The target was a phage head-tail adapter protein from Lachnospiraceae.

Target sequence: MARKKQKSYSDGIAELYRKKDPESNVKSLDDLEYLGFLYYTEKSNRQQDVEFAQQLGTTLSLKIATPDDGNMDSSRNVVIGDTIYAIIYIDRSRAEQELYFYLEEVRKIE

Starting nanobody, numbered sequentially along the chain: QVQLVETGGGLVQAGGSLRLSCAASGNTSGLKYNGWYRQAPGKQRELVAAIDSDGDTEYADSVQGRFTISRDNAKNAVYLQMNSLTPEDTAVYFCNAFSRDRSGSKRVSMYWGQGTQVTVSS

Computed backbone of the complex, before any changes:
């Protein structure tokens, strides 16, 4: 049996938010309610990931991996650094006990 | 600027306990997230434990139930209580912190300490 790979998640903090008004555009952090955080590591976008996002009418800006804490709600927003992202898709790997977030940039925080 | 200094590392027998401390100094008002990482020789640095300003915590599977992260906001200090230590816990332990400055910059700044060695003998 192969040795379990250690997970680093050392690229930063991904903050999870929900929209205060699910029908309005997110213009700033004031439109969002903080729910919690996850440490993450950035993953390379594969060509098929980019093509899938385009078929959905979106642009894949960033793909990240996090520990699997059961948060599969793609209606939320993710904030990393100075950037607010919308969630295109969340993929669960039960084997790796990870979540992969596929993110589209909404705006920079200024 | 924020400076982080780890203390409390050392040599301990398997089954023993250590308490690591991370003291923060400088402009600490924006610190919202604190974490402990460790790195053994030849391995990637890995997350051990994290805590946010609401007290929500996260732990690596390998330390769950043995390690406890806590924070004392009055002292600007973060602690890692490590119980039931095994030789596999031998590593340099690093404190980190993230801040979000709403008054001057909306960026998240990440800070790291210098690390403290923990050695667990069998």

All structures and binding effects described here were computed, and none was measured.

## Design 1: N34F and N96Y

N34F replaced the binder's CDR1 Asn34, which grazed target Tyr39, and N96Y replaced CDR3 Asn96, which hydrogen-bonded to that tyrosine. Binding-wise, the variant was predicted to be impaired, so the starting design remained the running best. The complex could not be modelled reliably, perhaps because the added rings crowded Tyr39.

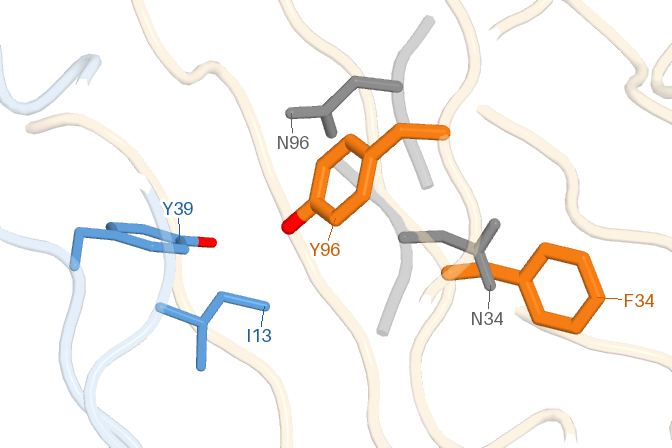
N96Y and N34F are shown near target Ile13 and Tyr39, with old side chains gray, new ones orange and target residues blue. Only one of the repeated predictions is pictured each time, with dashes for its possible hydrogen bonds; a bond that most other predictions lack is treated as absent in the text.

## Design 2: A50D and F98L

A50D altered the binder's CDR2 Ala50, which lay against target Phe37 and Tyr39. F98L altered CDR3 Phe98, which covered target Gly12, Ile13 and Tyr39. The pair probably impaired binding, according to the prediction, and was dropped. No dependable pose emerged. Burying a charge against aromatic rings is costly, though losing the phenylalanine's broad face may also have mattered.

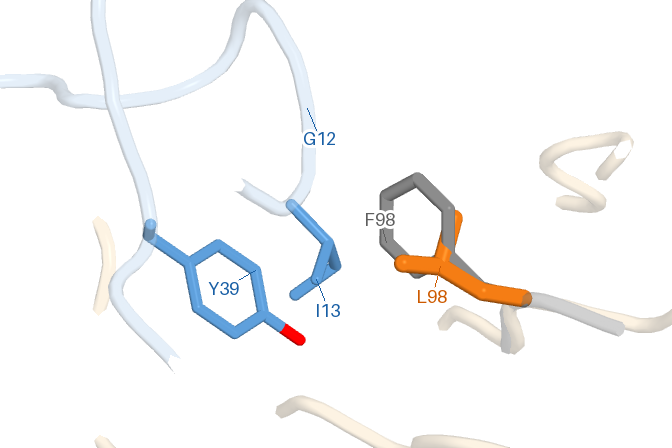
F98L is laid onto the earlier pose beside target Gly12, Ile13 and Tyr39.

## Design 3: D56N, E58F and V108P

D56N and E58F removed acids from the binder's CDR2: Asp56 brushed target Phe37, and Glu58 skimmed target Phe37, Leu38, Tyr39 and Pro67. V108P replaced CDR3 Val108, which rested on target Gly81. The variant's predicted affinity increased greatly, and it became the running best. Binder Asn56 settled against Phe37 and Phe58 against Pro67, while Pro108 made no lasting contact. Neutral residues plausibly suited this largely nonpolar patch better, although no change was tested alone.

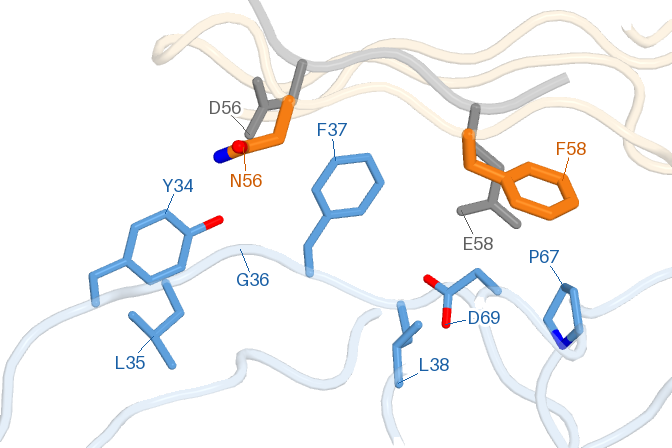
E58F and D56N are shown with target Phe37, Leu38 and Pro67.

## Design 4: F58K and R107P

F58K replaced the binder ring lying on target Pro67, and R107P replaced CDR3 Arg107, which had no consistent partner. Against the running best, the pair was predicted to leave a much poorer binder and was discarded. Binder Lys58 met target Phe37 and formed a salt bridge with target Asp69, while Pro107 stayed unengaged. However, the pose moved and binder Arg100 no longer lay against target Glu15. The new salt bridge apparently could not offset these losses.

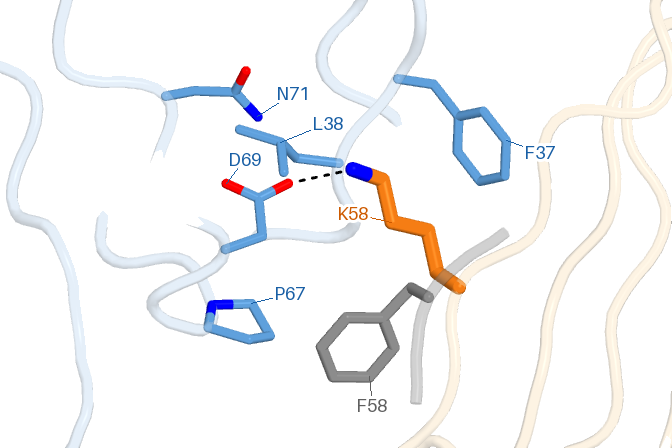
F58K is shown with target Phe37, Pro67 and Asp69.

## Design 5: G35Y and R100S

G35Y enlarged the binder's CDR1 Gly35, which only just reached target Tyr39. R100S shortened CDR3 Arg100, which lay against target Glu15 in a salt bridge. The binder bearing both underperformed the running best by a wide predicted margin and was set aside. Its placement was uncertain. Serine cannot supply the charge pairing, and a tyrosine may not have fitted in glycine's space.

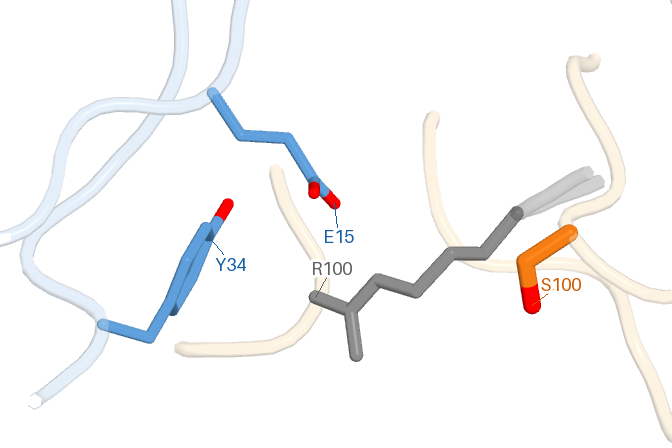
R100S is laid onto the earlier pose near target Glu15 and Tyr34.

## Design 6: F98I, R102K and R107K

F98I, R102K and R107K all lay in the binder's CDR3. Phe98 had covered target Gly12 and Ile13, Arg102 had grazed target Asp82, and Arg107 had been free. Binding-wise, the modelled variant was impaired and was not kept.

Binder Lys107 formed a salt bridge with Asp82, but Ile98 and Lys102 held no stable contacts. The binder shifted, gaining contacts with target Leu29 and Ile109 while its framework Tyr37 lost target Tyr9 and Tyr39, and its Ala50 left target Phe37. As with leucine earlier, an aliphatic residue may have been a poor substitute for the ring at 98.

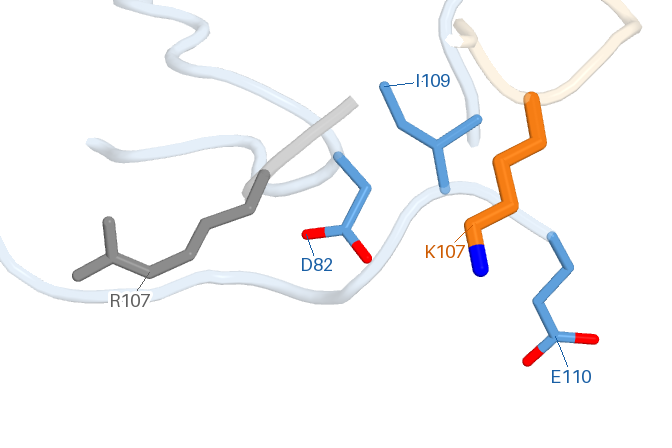
R107K is shown near target Asp82 and Ile109, with the old binder laid onto the new pose.

## Design 7: K32L, G55D and F98Y

K32L in CDR1 and G55D in CDR2 altered binder residues with no regular target contact. F98Y added a hydroxyl to the ring over target Gly12 and Ile13. Together they probably impaired binding severely, going by the prediction, and the running best stood. Without a trustworthy pose, contacts could not explain why. Glycine often permits turns that other residues strain, making G55D one possible cause.

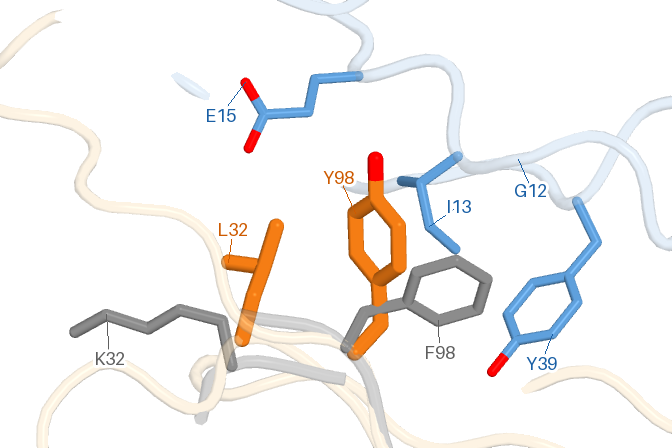
F98Y and K32L are laid onto the earlier pose near target Ile13 and Glu15.

## Design 8: Y33F and F58Y

Y33F took the hydroxyl from the binder's CDR1 Tyr33, which touched target Ile13, Glu15 and Phe37 and hydrogen-bonded to Glu15. F58Y added one to the ring on target Pro67. The variant's computed affinity decreased sharply, and it was dropped. No convincing complex was found. Keeping a bulky ring at 33 without its hydrogen bond may have been unfavorable, or the hydroxyl at 58 may have fitted poorly.

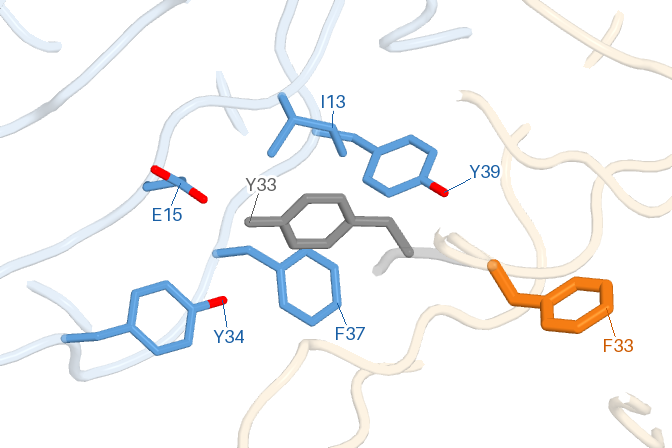
Y33F is laid onto the earlier pose among target Ile13, Glu15 and Phe37.

## Design 9: Y33V and F58Q

Y33V and F58Q removed the same binder rings, Tyr33 from beside target Ile13, Glu15 and Phe37, and Phe58 from target Pro67. Against the running best, the pair was predicted to give a better binder, and both were carried forward.

Binder Val33 nestled against target Ile13, Phe37 and Tyr39. Binder Gln58 ran along target Phe37, Leu38, Tyr39 and Pro67, hydrogen-bonding to the Tyr39 backbone. Elsewhere, binder Lys32 bonded to target Tyr17, and binder Glu46 reached target Gln6 and Ser8. The hydrogen bond from position 33 to Glu15 was thus dispensable here, perhaps because compact valine and flexible glutamine fitted the target's strand more closely.

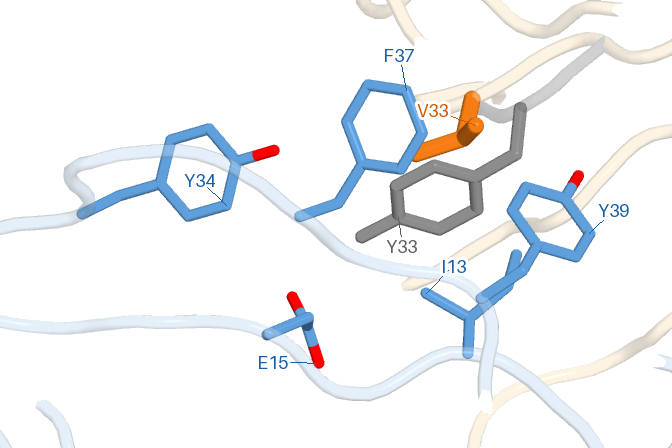
Y33V is shown with target Ile13, Glu15, Phe37 and Tyr39.

## Design 10: R107L and M110D

R107L replaced binder Arg107, by then salt-bridged to target Asp82, and M110D replaced CDR3 Met110, which touched target Ile13. The binder bearing both outperformed the running best in the prediction and took its place. Its Leu107 leaned on Asp82, while Asp110 had no persistent partner. The binder's framework also lost contacts with target Ser8 and Ser10. The contacts did not explain the gain, but the salt bridge was apparently expendable.

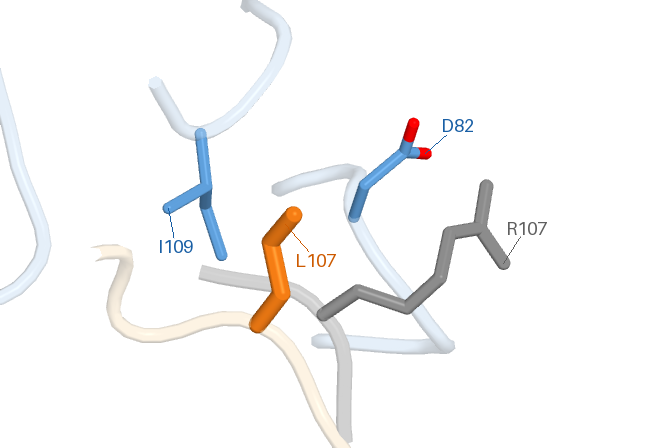
R107L is shown with target Asp82 and Ile109.

## Design 11: N56F and L107M

N56F replaced binder Asn56, which lay against target Phe37 and hydrogen-bonded to the backbone of target Leu35. L107M replaced the leucine on target Asp82. Binding-wise, the variant was predicted to be badly impaired and was abandoned. Binder Phe56 merely touched Leu35, although Met107 reached target Gly81 and Asp82, and binder Lys106 gained target Ile109. The lost backbone bond, which a phenyl ring cannot make, seemed the likelier cause.

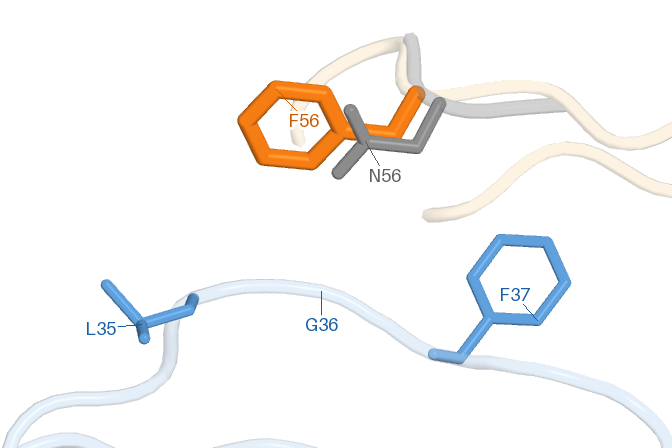
N56F is shown with target Leu35, Gly36 and Phe37.

## Design 12: I51F and L107E

I51F enlarged the binder's CDR2 Ile51, which was in marginal contact with target Phe37. L107E put an acid in place of the leucine on target Asp82. In the calculations, the pair probably impaired binding heavily, so neither was kept. The pose was unresolved. Glutamate may have repelled Asp82, and since position 51 usually points into a nanobody's core, phenylalanine may have distorted CDR2.

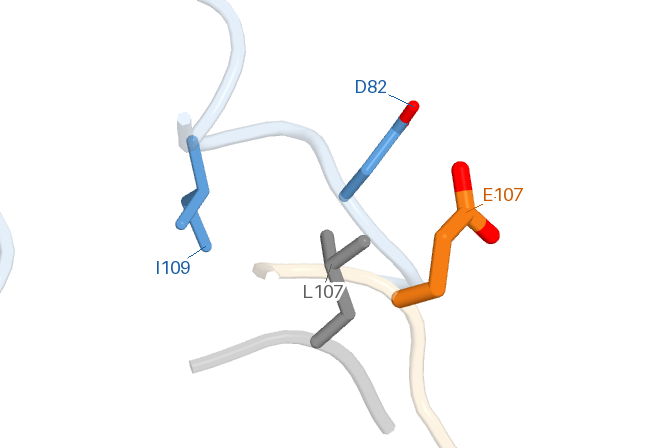
L107E is laid onto the earlier pose near target Asp82 and Ile109.

## Design 13: V33N and K106S

V33N altered the binder valine against target Ile13 and Phe37. K106S shortened CDR3 Lys106, which touched target Leu29 and formed a salt bridge with target Asp30. The variant's predicted affinity decreased, leaving the running best unchanged. Binder Asn33 kept Ile13 but lost Phe37, and Ser106 disengaged, though binder Arg100 picked up Leu29. Either a polar amide in a greasy site or the missing salt bridge could have been responsible.

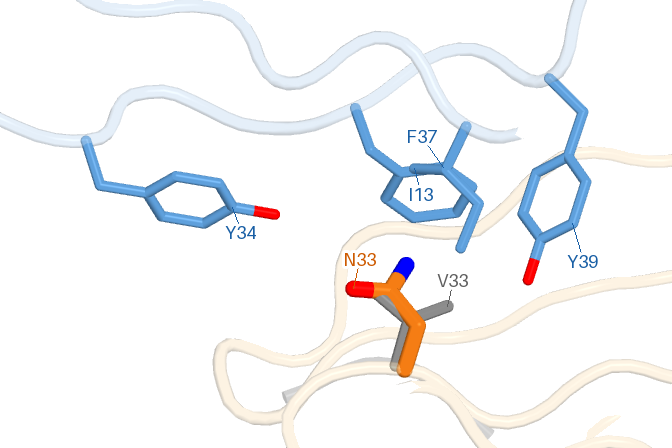
V33N is shown with target Ile13 and Phe37.

## Design 14: G35F and D52Y

G35F enlarged binder Gly35, then without a steady partner. D52Y replaced CDR2 Asp52, which touched target Tyr34 and Phe37 and hydrogen-bonded to the former. Against the running best, the pair was predicted to make a far poorer binder and was dropped. No reliable arrangement was obtained. This echoed the earlier ring at 35, suggesting little room there, although losing aspartate's hydrogen bond was also a plausible cause.

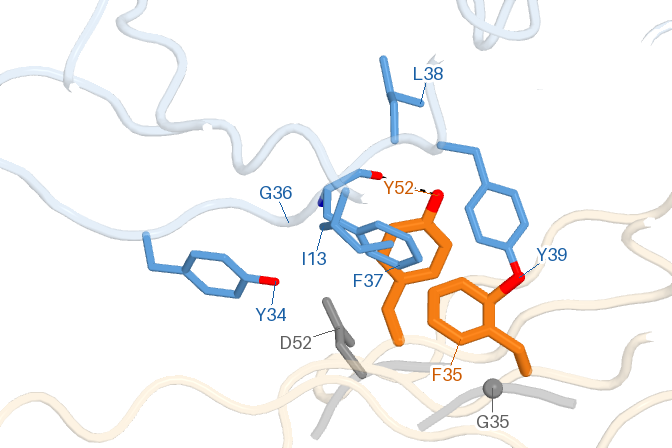
D52Y and G35F are shown near target Tyr34, Phe37 and Tyr39.

## Design 15: V33W, Q58Y and N96I

V33W enlarged the binder valine on target Ile13 and Phe37. Q58Y replaced the glutamine spanning target Phe37, Tyr39 and Pro67, and N96I replaced an asparagine that just brushed Tyr39. The binder bearing them was computed to underperform the running best substantially and was discarded.

Its Trp33 kept only Ile13, Tyr58 lost Pro67 and the bond to the Tyr39 backbone, and Ile96 was unengaged. Binder Ala50, Asn56 and Phe98 also lost contacts, despite gains at Arg100 and Pro108. The larger rings may have propped the surfaces apart.

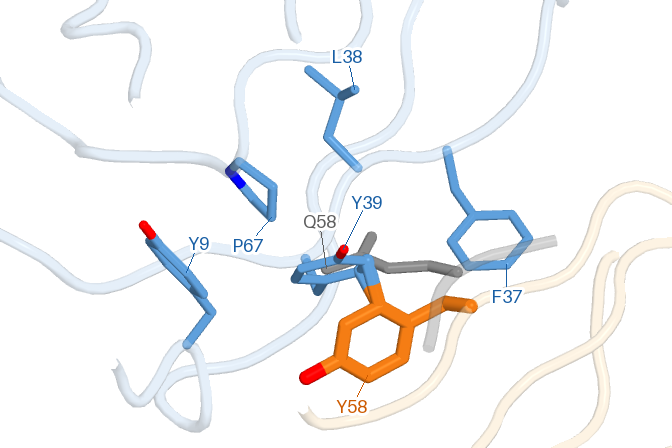
Q58Y is shown with target Phe37, Tyr39 and Pro67.

## Design 16: F98R and R100N

F98R replaced the binder ring against target Ile13 and Glu15. R100N replaced the arginine that paired with Glu15 and hydrogen-bonded to the backbone of target Gly81. Binding-wise, the variant was greatly impaired in the prediction and was not retained.

The binder moved, with Arg98 reaching target Gly12, Ile13 and the Ser10 backbone, and Asn100 only touching Glu15. Binder Tyr37 and Asn96 regained hydrogen bonds, but binder Lys32 lost target Glu15, Tyr17 and Tyr34. Leaving Glu15 without its salt bridges may have outweighed the gains.

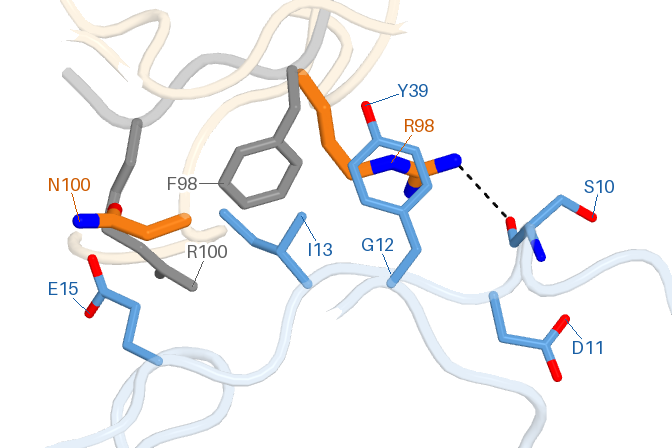
R100N and F98R are shown near target Ser10, Ile13 and Glu15, with the old binder laid onto the new pose.

## Design 17: Q58T and L107N

Q58T shortened the binder glutamine that touched target Phe37, Tyr39 and Pro67 and bonded to the Tyr39 backbone. L107N replaced the leucine on target Asp82. The pair probably impaired binding, as modelled, and the running best held. Binder Thr58 retained only Phe37, and Asn107 scarcely met Asp82. Threonine was presumably too short to do glutamine's job, though both positions gave up contact.

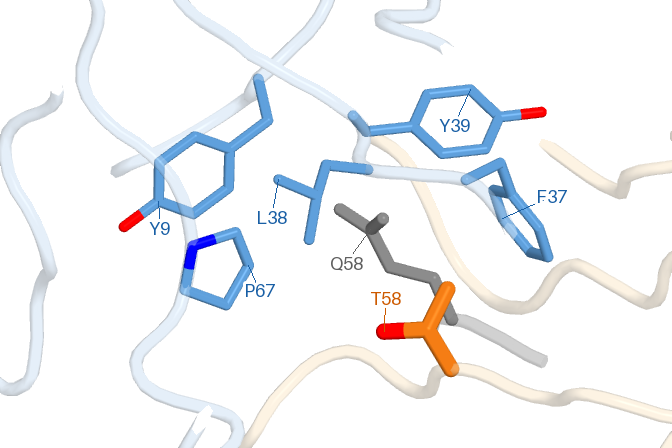
Q58T is shown with target Phe37, Tyr39 and Pro67.

## Design 18: K32L and F98Y

K32L replaced binder Lys32, which touched target Tyr34, formed a salt bridge with target Glu15 and hydrogen-bonded to target Tyr17. F98Y added a hydroxyl to the ring on target Ile13 and Glu15. The variant's predicted affinity increased, making it the running best.

Binder Leu32 rested on Glu15, while Tyr98 kept the ring's contacts and hydrogen-bonded to Glu15, perhaps compensating for the lysine. Binder Tyr37 also gained a hydrogen bond to target Tyr39. Both changes had fared badly in design 7, so that result may have reflected G55D or the earlier background, including binder Tyr33.

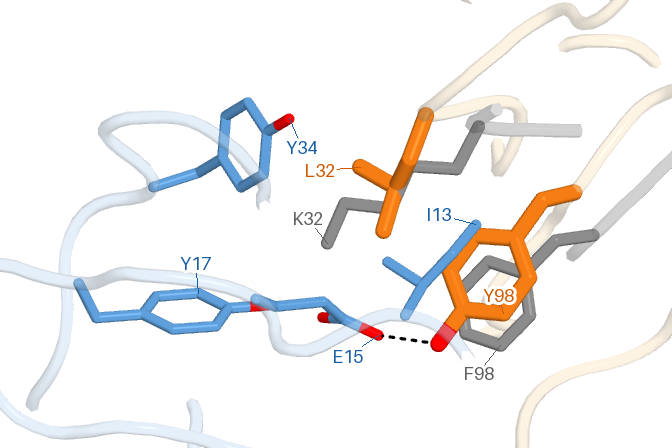
K32L and F98Y are shown with target Ile13, Glu15, Tyr17 and Tyr34.

## What the predictions favored

Design 18 was the overall best, with a confidently modelled interface and far better predicted binding than the start. It carried K32L, Y33V, D56N, E58Q, F98Y, R107L, V108P and M110D.

Final sequence: QVQLVETGGGLVQAGGSLRLSCAASGNTSGLLVNGWYRQAPGKQRELVAAIDSDGNTQYADSVQGRFTISRDNAKNAVYLQMNSLTPEDTAVYFCNAYSRDRSGSKLPSDYWGQGTQVTVSS

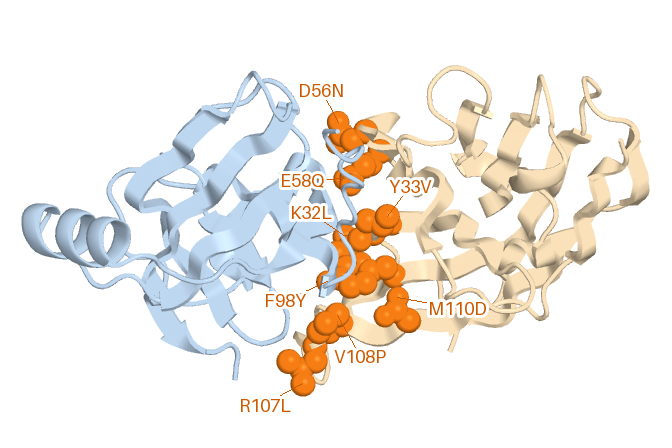
The whole final complex is shown with the target pale blue, the binder pale orange and side chains differing from the start as orange spheres.

Every design combined changes, so individual preferences remained inferences. Over target Ile13, Phe37 and Tyr39, the predictions favored compact nonpolar residues at binder positions 33 and 50, with framework Tyr37 and Leu47 against Tyr39. Around that patch they favored hydrogen-bonding side chains of suitable length: binder Asp52 for target Tyr34, and the neutral amides Asn56 and Gln58 for the backbones of target Leu35 and Tyr39.

Target Glu15 was best served by binder Arg100 and an aromatic ring at 98, finally tyrosine, with Leu32 alongside. Binder Leu107 and Pro108 covered target Asp82 and Gly81 without needing a salt bridge.

The predictions disfavored designs with rings at binder positions 34, 35, 51, 52, 56 or 96, tryptophan at 33, or tyrosine at 58. They also went against designs that placed acids at 50, 55 or 107, removed the ring at 98, or gave up Arg100.